Researcher: The nanobody covers a surface of loops and neighbouring strands, where hydrophobic side chains lie among charged ones. The target is an adhesin domain-containing protein from Bacillota.

Target sequence: MNGTYNITMQTPVGMEKGTITFSQTGDVLSGSMNILRSSNVFSDGKVEGNAFEFSGEIKKLITKIPFTAKGMIDGDLLTAVADTKYGNLKIKGNRA

Starting nanobody: QLQLQESGPGLVKPSETLSLTCTVSGGSVRMAFDFWGWIRQPPGKGLEWIGHIFLIGSTKYNPSLENRVTISVDTSKNQFSLKLSSVTAADTAVYYCARLDVADDGEVVVDVRGQGTLVTVSS

Backbone model:
């Protein structure tokens, strides 16, 4: 599932655009996500088949919003859900 | 660059409603996890938080003002607004619109603000 994906995130107030970059080593997933004016780097993500999971935080000036993203890659298509304390945010993407 | 610009009457009569609009450019009010709000500085005093909108959550107001204040958003115009009813001379201040960051414990920090606009309440 290595590569960069152009993503959109559906929020209750509108669509946000960003990117996810994956680097897979065995069943361990590393990479970065850039969305909501926040950059997240992760190295403890998990892969099982076409499914993935990683965690991060949307960082602001004095606040952080933790999230867990779970999803799947199907060819060039990425689908995921990010779970936050404010609800689930749907993510769709295509390989760049 | 994100820019915020206050607009509205600079003079309001006592007992009437103070009404201000903030026009946002270089960004969108419809961003998830952003707080959009109003602060003011009365002459010779410190900054006072008025309230804010968090579009994926709830609107919050300063308890000392909450029965007189309404903050609204118009996403089609990329604007948000302040209405403060039943004003008195104590409401004379420089009013700023802002993008805020708000901690879970209620601490408020200004991320980006406008230049401010003086509103005078006078008979």
């Amino acid at each position: 599932m290595n590569g960069t994906y152009n993503i959109t995130m559906q929020t209750p107030v509108g669509m946000e655009k960003g990117t996810i970059t994956f680097s897979q080593t065995g069943d361990v997933l590393s990479g970065s996500m850039n969305i909501l004016r926040s950059s997240n780097v992760f190295s403890d993500g998990k892969v099982e088949g076409n499914a993935f999971e990683f965690s991060g935080e949307i960082k602001k000036l004095i606040t952080k919003i933790p999230f867990t993203a779970k999803g799947m890659i199907d060819g060039d298509l990425l689908t995921a859900v990010a779970d936050t304390k404010y609800g689930n945010l749907k993510i769709k993407g295509n390989r760049a | 660059q994100l820019q915020l610009q206050e607009s509205g009457p600079g003079l309001v009569k006592p007992s009437e409603t103070l009404s201000l609009t903030c026009t946002v450019s270089g960004g969108s009010v419809r961003m998830a996890f952003d707080f959009w709000g109003w602060i003011r500085q009365p002459p010779g005093k410190g900054l006072e938080w008025i309230g804010h909108i968090f579009l994926i959550g709830s609107t919050k107001y300063n308890p000392s003002l909450e029965n007189r204040v309404t903050i609204s958003v118009d996403t089609s115009k990329n604007q948000f607004s302040l209405k403060l009813s039943s004003v008195t001379a104590a409401d004379t201040a420089v009013y700023y619109c802002a993008r805020l960051d708000v901690a879970d414990d209620g601490e408020v920090v200004v991320d980006v603000r406008g230049q401010g606009t003086l509103v005078t309440v006078s008979s």

How are the variants judged?

Modeller: Every structure and binding outcome here is a computed prediction, with no experimental measurement behind it. Each variant is compared with the parent sequence, the best design up to that point. Mutations are always in the binder, and numbering runs sequentially along each chain, following no antibody scheme.

Researcher: What does Ile56Gly in CDR2 do?

Modeller: Predicted affinity stays about the same. Ile56 rests against the target's Pro12, Val13 and Tyr86, whereas glycine only grazes Val13. The binder's Leu55 shifts from Val13 to Tyr86, and its Val102 gains a backbone hydrogen bond to target Thr63, which may compensate. The parent sequence stays.

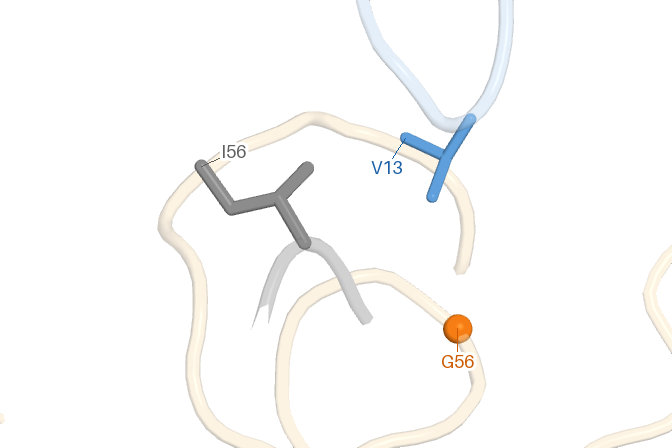
Ile56Gly near target Val13, with the old binder laid onto the new pose, the old side chain gray, the new residue orange and the target blue. Throughout, dashed lines are the polar contacts of just the one model drawn; a bond that most other predictions lack is treated as absent in the text.

Researcher: And Arg30Tyr/Ala103Lys/Glu107Trp/Val110Tyr, across CDR1 and CDR3?

Modeller: It ranks about level and is not kept. Tyr30 preserves arginine's packing and hydrogen bond at target Val13. Lys103 gains contact with target Ile62 as Trp107 largely gives it up, and position 110 remains peripheral.

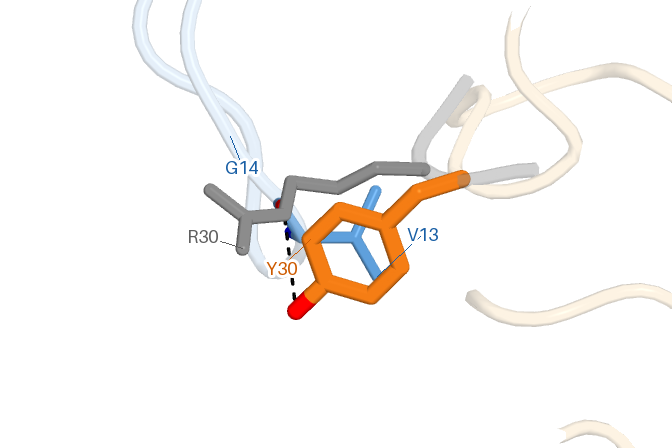
Arg30Tyr beside target Val13 and Gly14.

Researcher: What about Asp34Tyr/Leu55Ile/Asp104Gly/Val110Ile?

Modeller: Computed binding goes down sharply. The variant removes Asp34's salt bridges to target Arg37 and Lys60, and Asp104's to target Lys85, while altering Leu55, which lies against target Val13. Lost charge pairing is a plausible cause, but the pose is too uncertain to show new contacts.

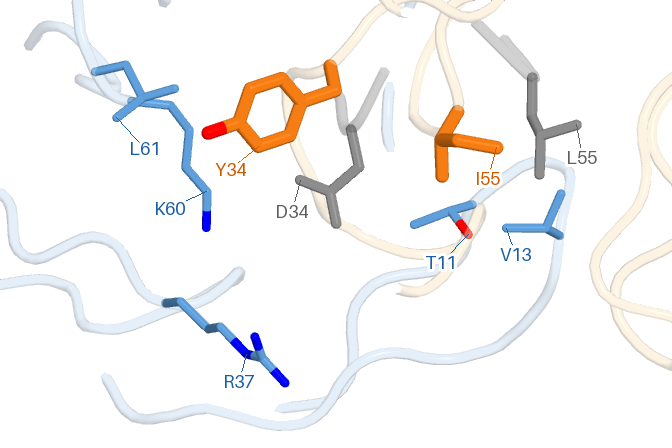
Asp34Tyr/Leu55Ile with target Val13, Arg37 and Lys60.

Researcher: How does Arg30Phe/Ala32Phe/Phe33Asp/Arg99Tyr fare?

Modeller: It ranks far worse, with no reliable placement. In the parent sequence, Phe33 of CDR1 nestles among the target's Leu36, Ile58, Ile65, Tyr86 and Leu89. Burying a charged aspartate in that hydrophobic pocket would probably be costly, though the other mutations may contribute.

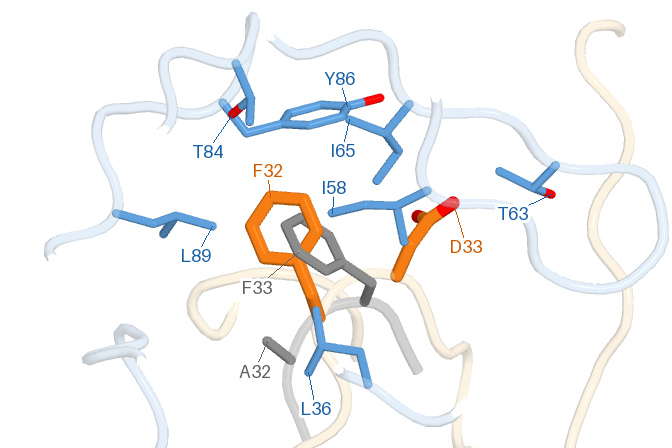
Ala32Phe/Phe33Asp with target Leu36, Ile58, Ile65, Tyr86 and Leu89.

Researcher: And Phe33Val/Ile56Leu/Asp101Asn/Val109Ile?

Modeller: Predicted affinity is lower, and the new contacts are uncertain. Valine would fill less of Phe33's pocket. Asp101 in CDR3 hydrogen-bonds to the backbone of the target's Leu61, Ile62 and Thr63, and neutral asparagine may hold that loop less well. Neither effect is isolated.

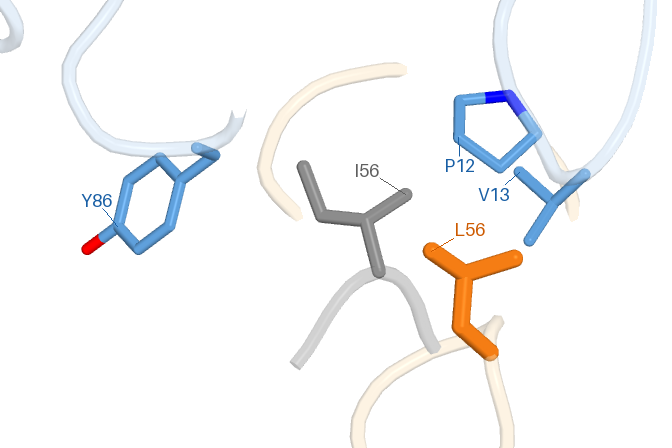
Ile56Leu near target Pro12, Val13 and Tyr86, with the variant laid onto the earlier pose.

Researcher: What happens with Leu55Tyr/Arg99Glu/Asp101Ile/Val102Thr?

Modeller: Predicted affinity falls steeply, leaving no trustworthy pose. The binder's Arg99 sits near target Arg37, so reversing its charge could ease repulsion. Any such benefit is outweighed, perhaps because isoleucine cannot make Asp101's side-chain hydrogen bonds.

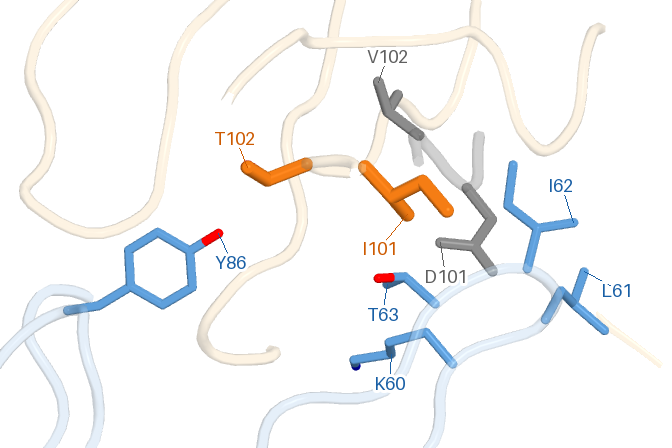
Asp101Ile/Val102Thr with target Lys60, Leu61, Ile62 and Thr63.

Researcher: What does Phe35Gln in CDR1 do?

Modeller: Computed binding goes up. Phe35 only brushes target Lys60, while glutamine hydrogen-bonds to it, and an amide plausibly suits that charged neighbour better. The gain comes although the binder's Asp34 loses its salt bridge to Lys60 and its Ile56 loses contact with target Val13. This becomes the parent sequence.

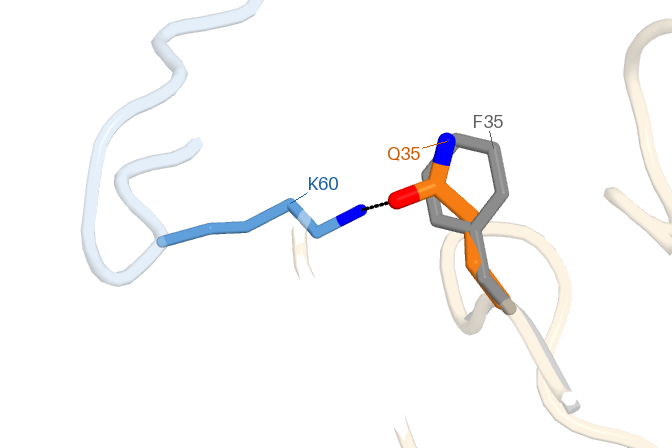
Phe35Gln beside target Lys60.

Researcher: And Glu107Ile in CDR3?

Modeller: Predicted affinity is essentially unchanged, so Glu107 stays. Both side chains lean on target Ile62, and making this contact more hydrophobic appears to add little.

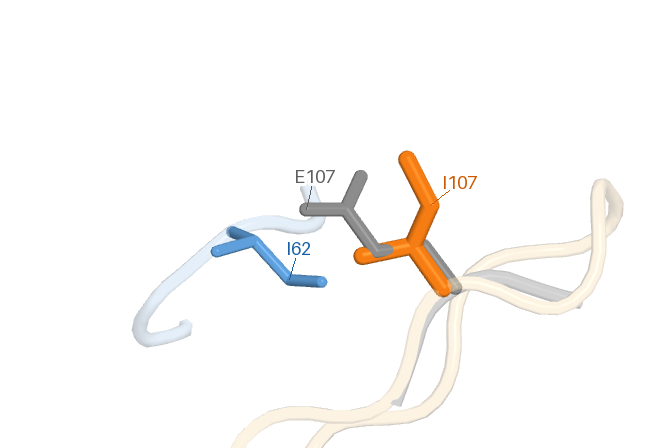
Glu107Ile beside target Ile62.

Researcher: How about Arg30Ser/Met31Gln in CDR1?

Modeller: The pair is predicted to boost binding and is carried forward. Serine gives up most of arginine's contact with target Val13, while position 31 trades packing against target Glu16 for a hydrogen bond to target Arg37. That bond may explain the gain, but neither mutation appears alone.

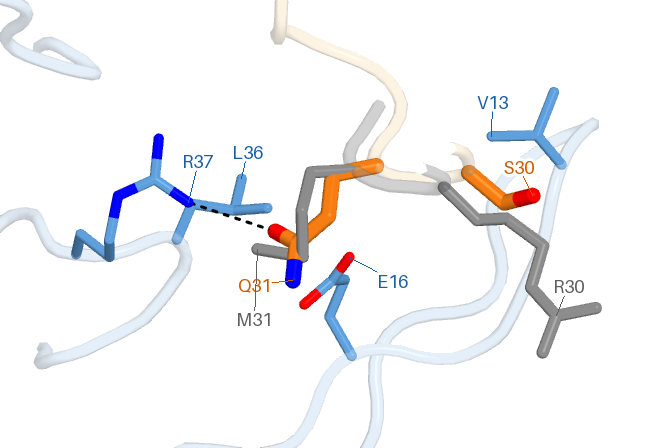
Arg30Ser/Met31Gln with target Val13, Glu16, Leu36 and Arg37.

Researcher: What about Ile56Gly/Val109Leu?

Modeller: It ranks far worse. Glycine surrenders Ile56's packing against target Pro12 and Tyr86, leaving a faint touch on Val13. In CDR3, Leu109 meets target Leu61 and Ile62 just as valine does, so the visible loss is at position 56.

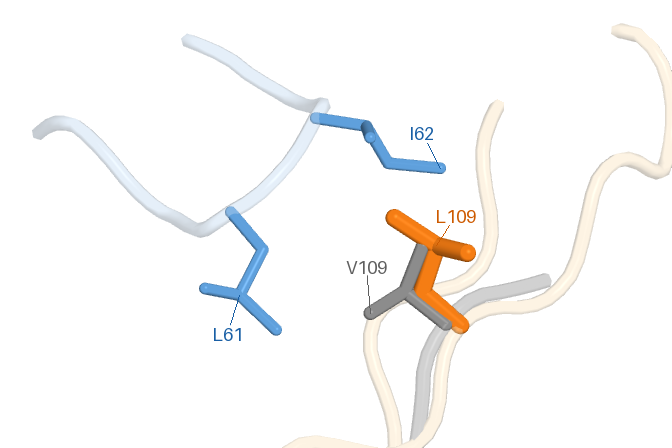
Val109Leu beside target Leu61 and Ile62.

Researcher: And Ile56Gly alone on this parent sequence?

Modeller: Computed binding goes down, with the same loss of packing at target Pro12 and Tyr86. The drop is smaller, suggesting that Val109Leu adds a cost its contacts do not explain. Since Ile56Gly is neutral in the starting design, its effect seems to depend on the surrounding sequence.

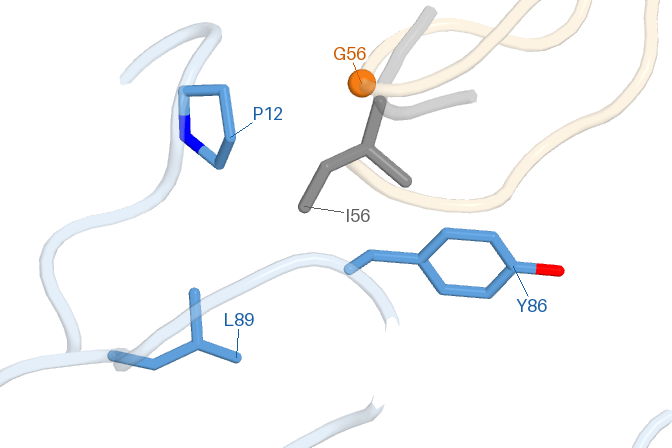
Ile56Gly with target Pro12, Tyr86 and Leu89.

Researcher: How does Ser30Ala/Phe33Leu/Phe54Met/Asp101Ile compare?

Modeller: Predicted affinity is much lower, and the binder cannot be placed with confidence. It loses Phe33's ring from the pocket, Phe54's ring from beside target Tyr86, and Asp101's loop-binding carboxylate. Any of these could matter.

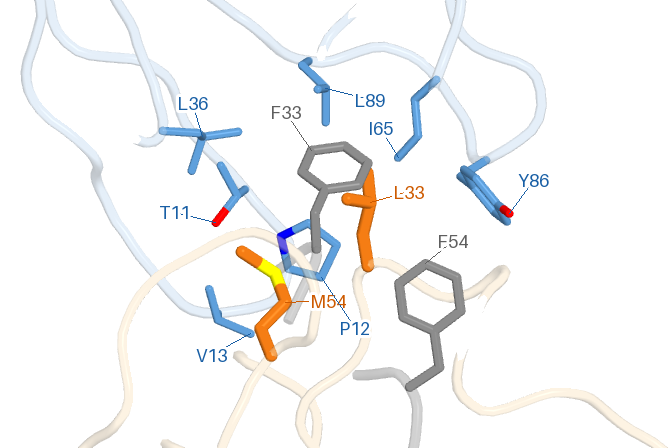
Phe33Leu/Phe54Met with target Leu36, Ile65, Tyr86 and Leu89.

Researcher: What happens with Gln35His/Ile56Gly/Val109Leu/Asp111Ala?

Modeller: Predicted affinity rises, making this the parent sequence. His35 rests against target Thr63, replacing glutamine's hydrogen bond to Lys60. Gly56 only skims target Pro12, Val13 and Tyr86. Leu109 keeps target Ile62, but both it and Ala111 lose packing against target Leu61. Elsewhere, the binder's Gln31 gains a hydrogen bond to target Glu16 and packing against Glu16 and Leu36, while Phe33 loses a backbone hydrogen bond to target Lys60 and Asp101 loses packing against target Thr63.

Ile56Gly/Val109Leu alone ranks far worse on the same background, so Gln35His, Asp111Ala or both make the difference, possibly by letting CDR1 settle differently.

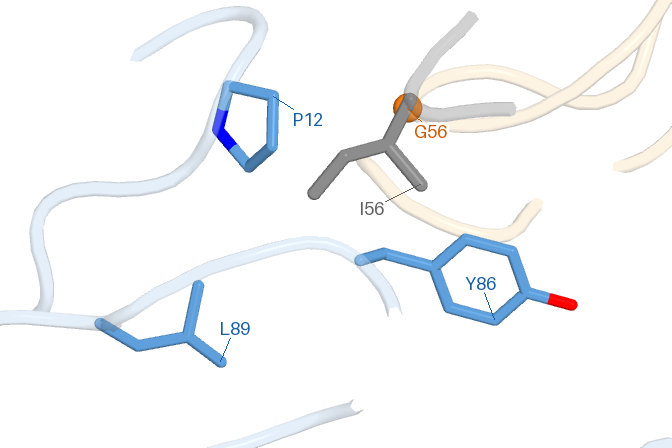
Ile56Gly with target Pro12, Tyr86 and Leu89.

Researcher: What does Asp101Thr do?

Modeller: It is predicted to diminish binding greatly, and no dependable pose emerges. Aspartate hydrogen-bonds to the target backbone from Leu61 to Thr63, and to Thr63's side chain. A carboxylate can gather neighbouring backbone NH groups in a way that threonine's hydroxyl probably cannot.

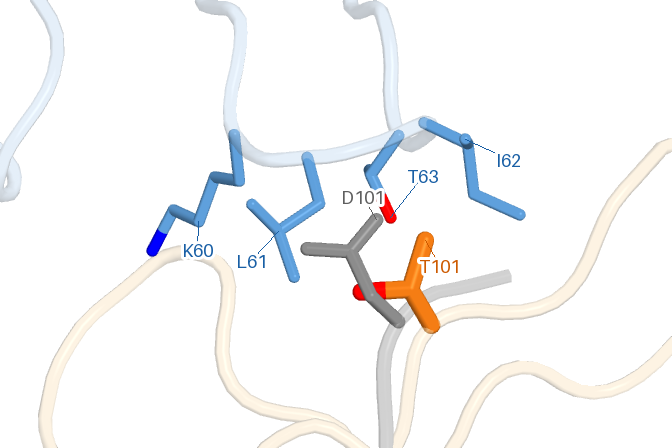
Asp101Thr by target Lys60 to Thr63, with the variant laid onto the earlier pose.

Researcher: And Ala32Val/Gly56Ala?

Modeller: Computed binding goes down a long way, with the geometry unresolved. Ala32 sits against target Thr11, where branched valine may not fit. Earlier parent sequences accommodate isoleucine at position 56, which casts suspicion on Ala32Val, though this background might need glycine's flexibility.

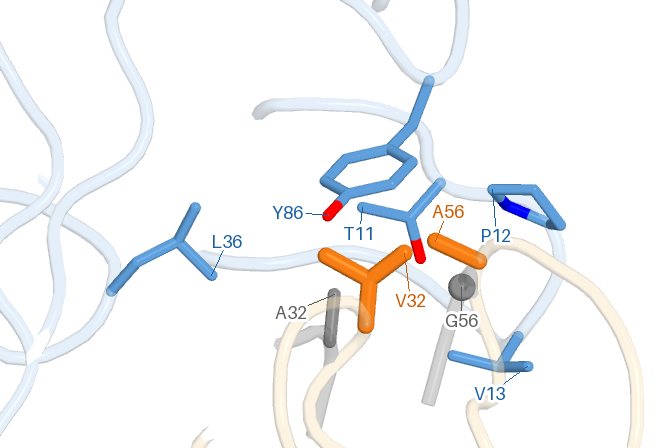
Ala32Val/Gly56Ala with target Thr11, Pro12, Val13 and Tyr86.

Researcher: How about Asp101Leu?

Modeller: It ranks far worse and has no credible pose. Leucine roughly shares aspartate's shape but lacks its charge and hydrogen bonding, which suggests the target loop needs that polar chemistry.

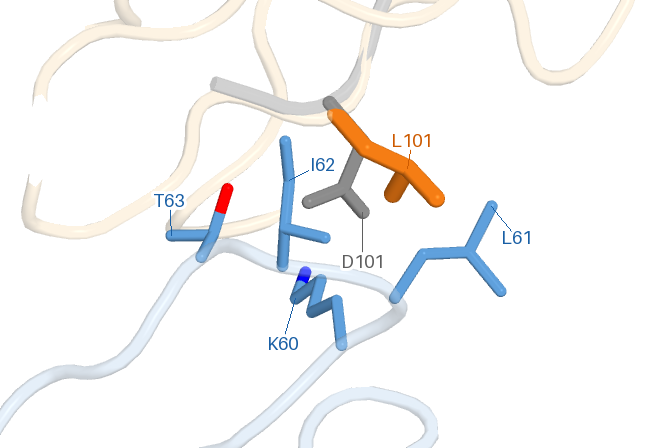
Asp101Leu by target Lys60 to Thr63, with the variant laid onto the earlier pose.

Researcher: What about Gln31Ser/Ala32Gly/Val102Ile/Asp104Glu?

Modeller: Predicted affinity falls sharply, and the new contacts cannot be read. Serine is probably too short to span target Glu16 and Arg37 as Gln31 does, and glycine removes the methyl against target Thr11. The CDR3 mutations may also count, since Val102 makes a backbone hydrogen bond to target Thr63, although Asp104 hardly reaches the target.

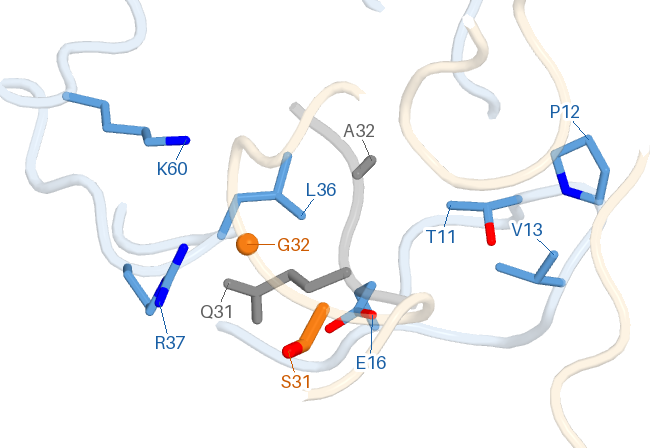
Gln31Ser/Ala32Gly with target Thr11, Glu16, Leu36 and Arg37.

Researcher: And Ala32Arg/Phe33Ile?

Modeller: Computed binding goes down heavily. Without a convincing pose, the reasons are inferred: arginine may crowd target Thr11, and isoleucine may fill the hydrophobic pocket less fully than phenylalanine.

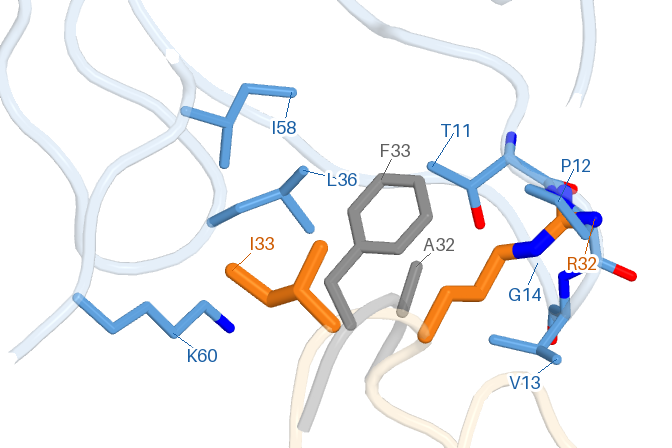
Ala32Arg/Phe33Ile near target Thr11, Leu36 and Ile58, with the variant laid onto the earlier pose.

Researcher: How does Gln31Ile/Phe33Ala fare?

Modeller: Predicted affinity is far lower, again with uncertain placement. Isoleucine cannot reproduce Gln31's hydrogen bonds to target Glu16 and Arg37, and alanine would leave Phe33's pocket mostly empty. Their shares of the loss cannot be separated.

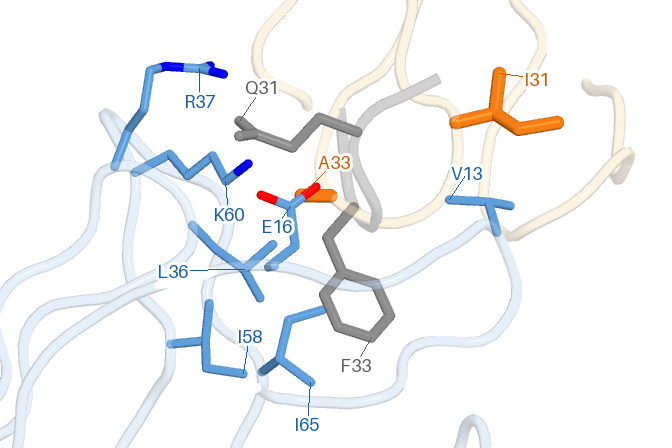
Gln31Ile/Phe33Ala near target Glu16, Leu36, Arg37 and Ile58, with the variant laid onto the earlier pose.

Researcher: Which design ranks best overall?

Modeller: The one carrying Arg30Ser/Met31Gln/Phe35His/Ile56Gly/Val109Leu/Asp111Ala. It ranks far better than the start, and its predicted interface is moderately confident.

Final sequence: QLQLQESGPGLVKPSETLSLTCTVSGGSVSQAFDHWGWIRQPPGKGLEWIGHIFLGGSTKYNPSLENRVTISVDTSKNQFSLKLSSVTAADTAVYYCARLDVADDGEVLVAVRGQGTLVTVSS

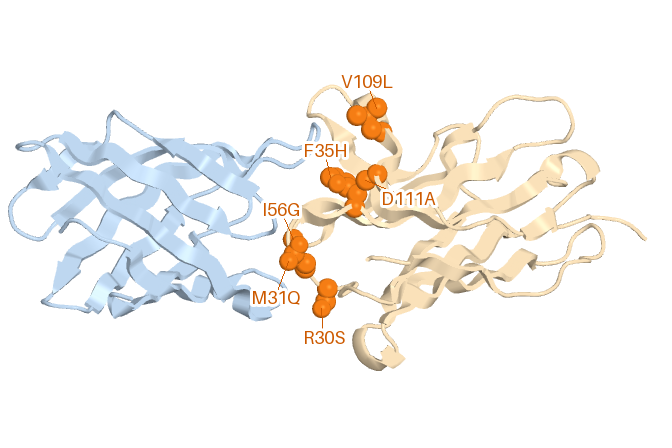
The whole final complex, with the target pale blue, the binder pale orange and side chains that differ from the start as orange spheres.

Researcher: What does this target want from a binder?

Modeller: The predictions favor an aspartate at binder position 101 to hydrogen-bond with the target's Leu61 to Thr63 loop, and a phenylalanine at 33 to fill the pocket lined by target Leu36, Ile58, Ile65, Tyr86 and Leu89. Single mutations support Asp101, while the case for Phe33 rests on combined ones.

Around these, they favor glutamine at 31 to bridge target Glu16 and Arg37, a small alanine at 32, an acid at 34 facing target Arg37 and Lys60, and a polar residue at 35. The binder's Phe54, Leu55 and Leu109 add hydrophobic contacts. Position 107 is tolerant, whereas 56 and 109 need judging in each new background. The predictions argue against removing the carboxylate at 101, shrinking or charging the side chain at 33, and adding bulk at 32.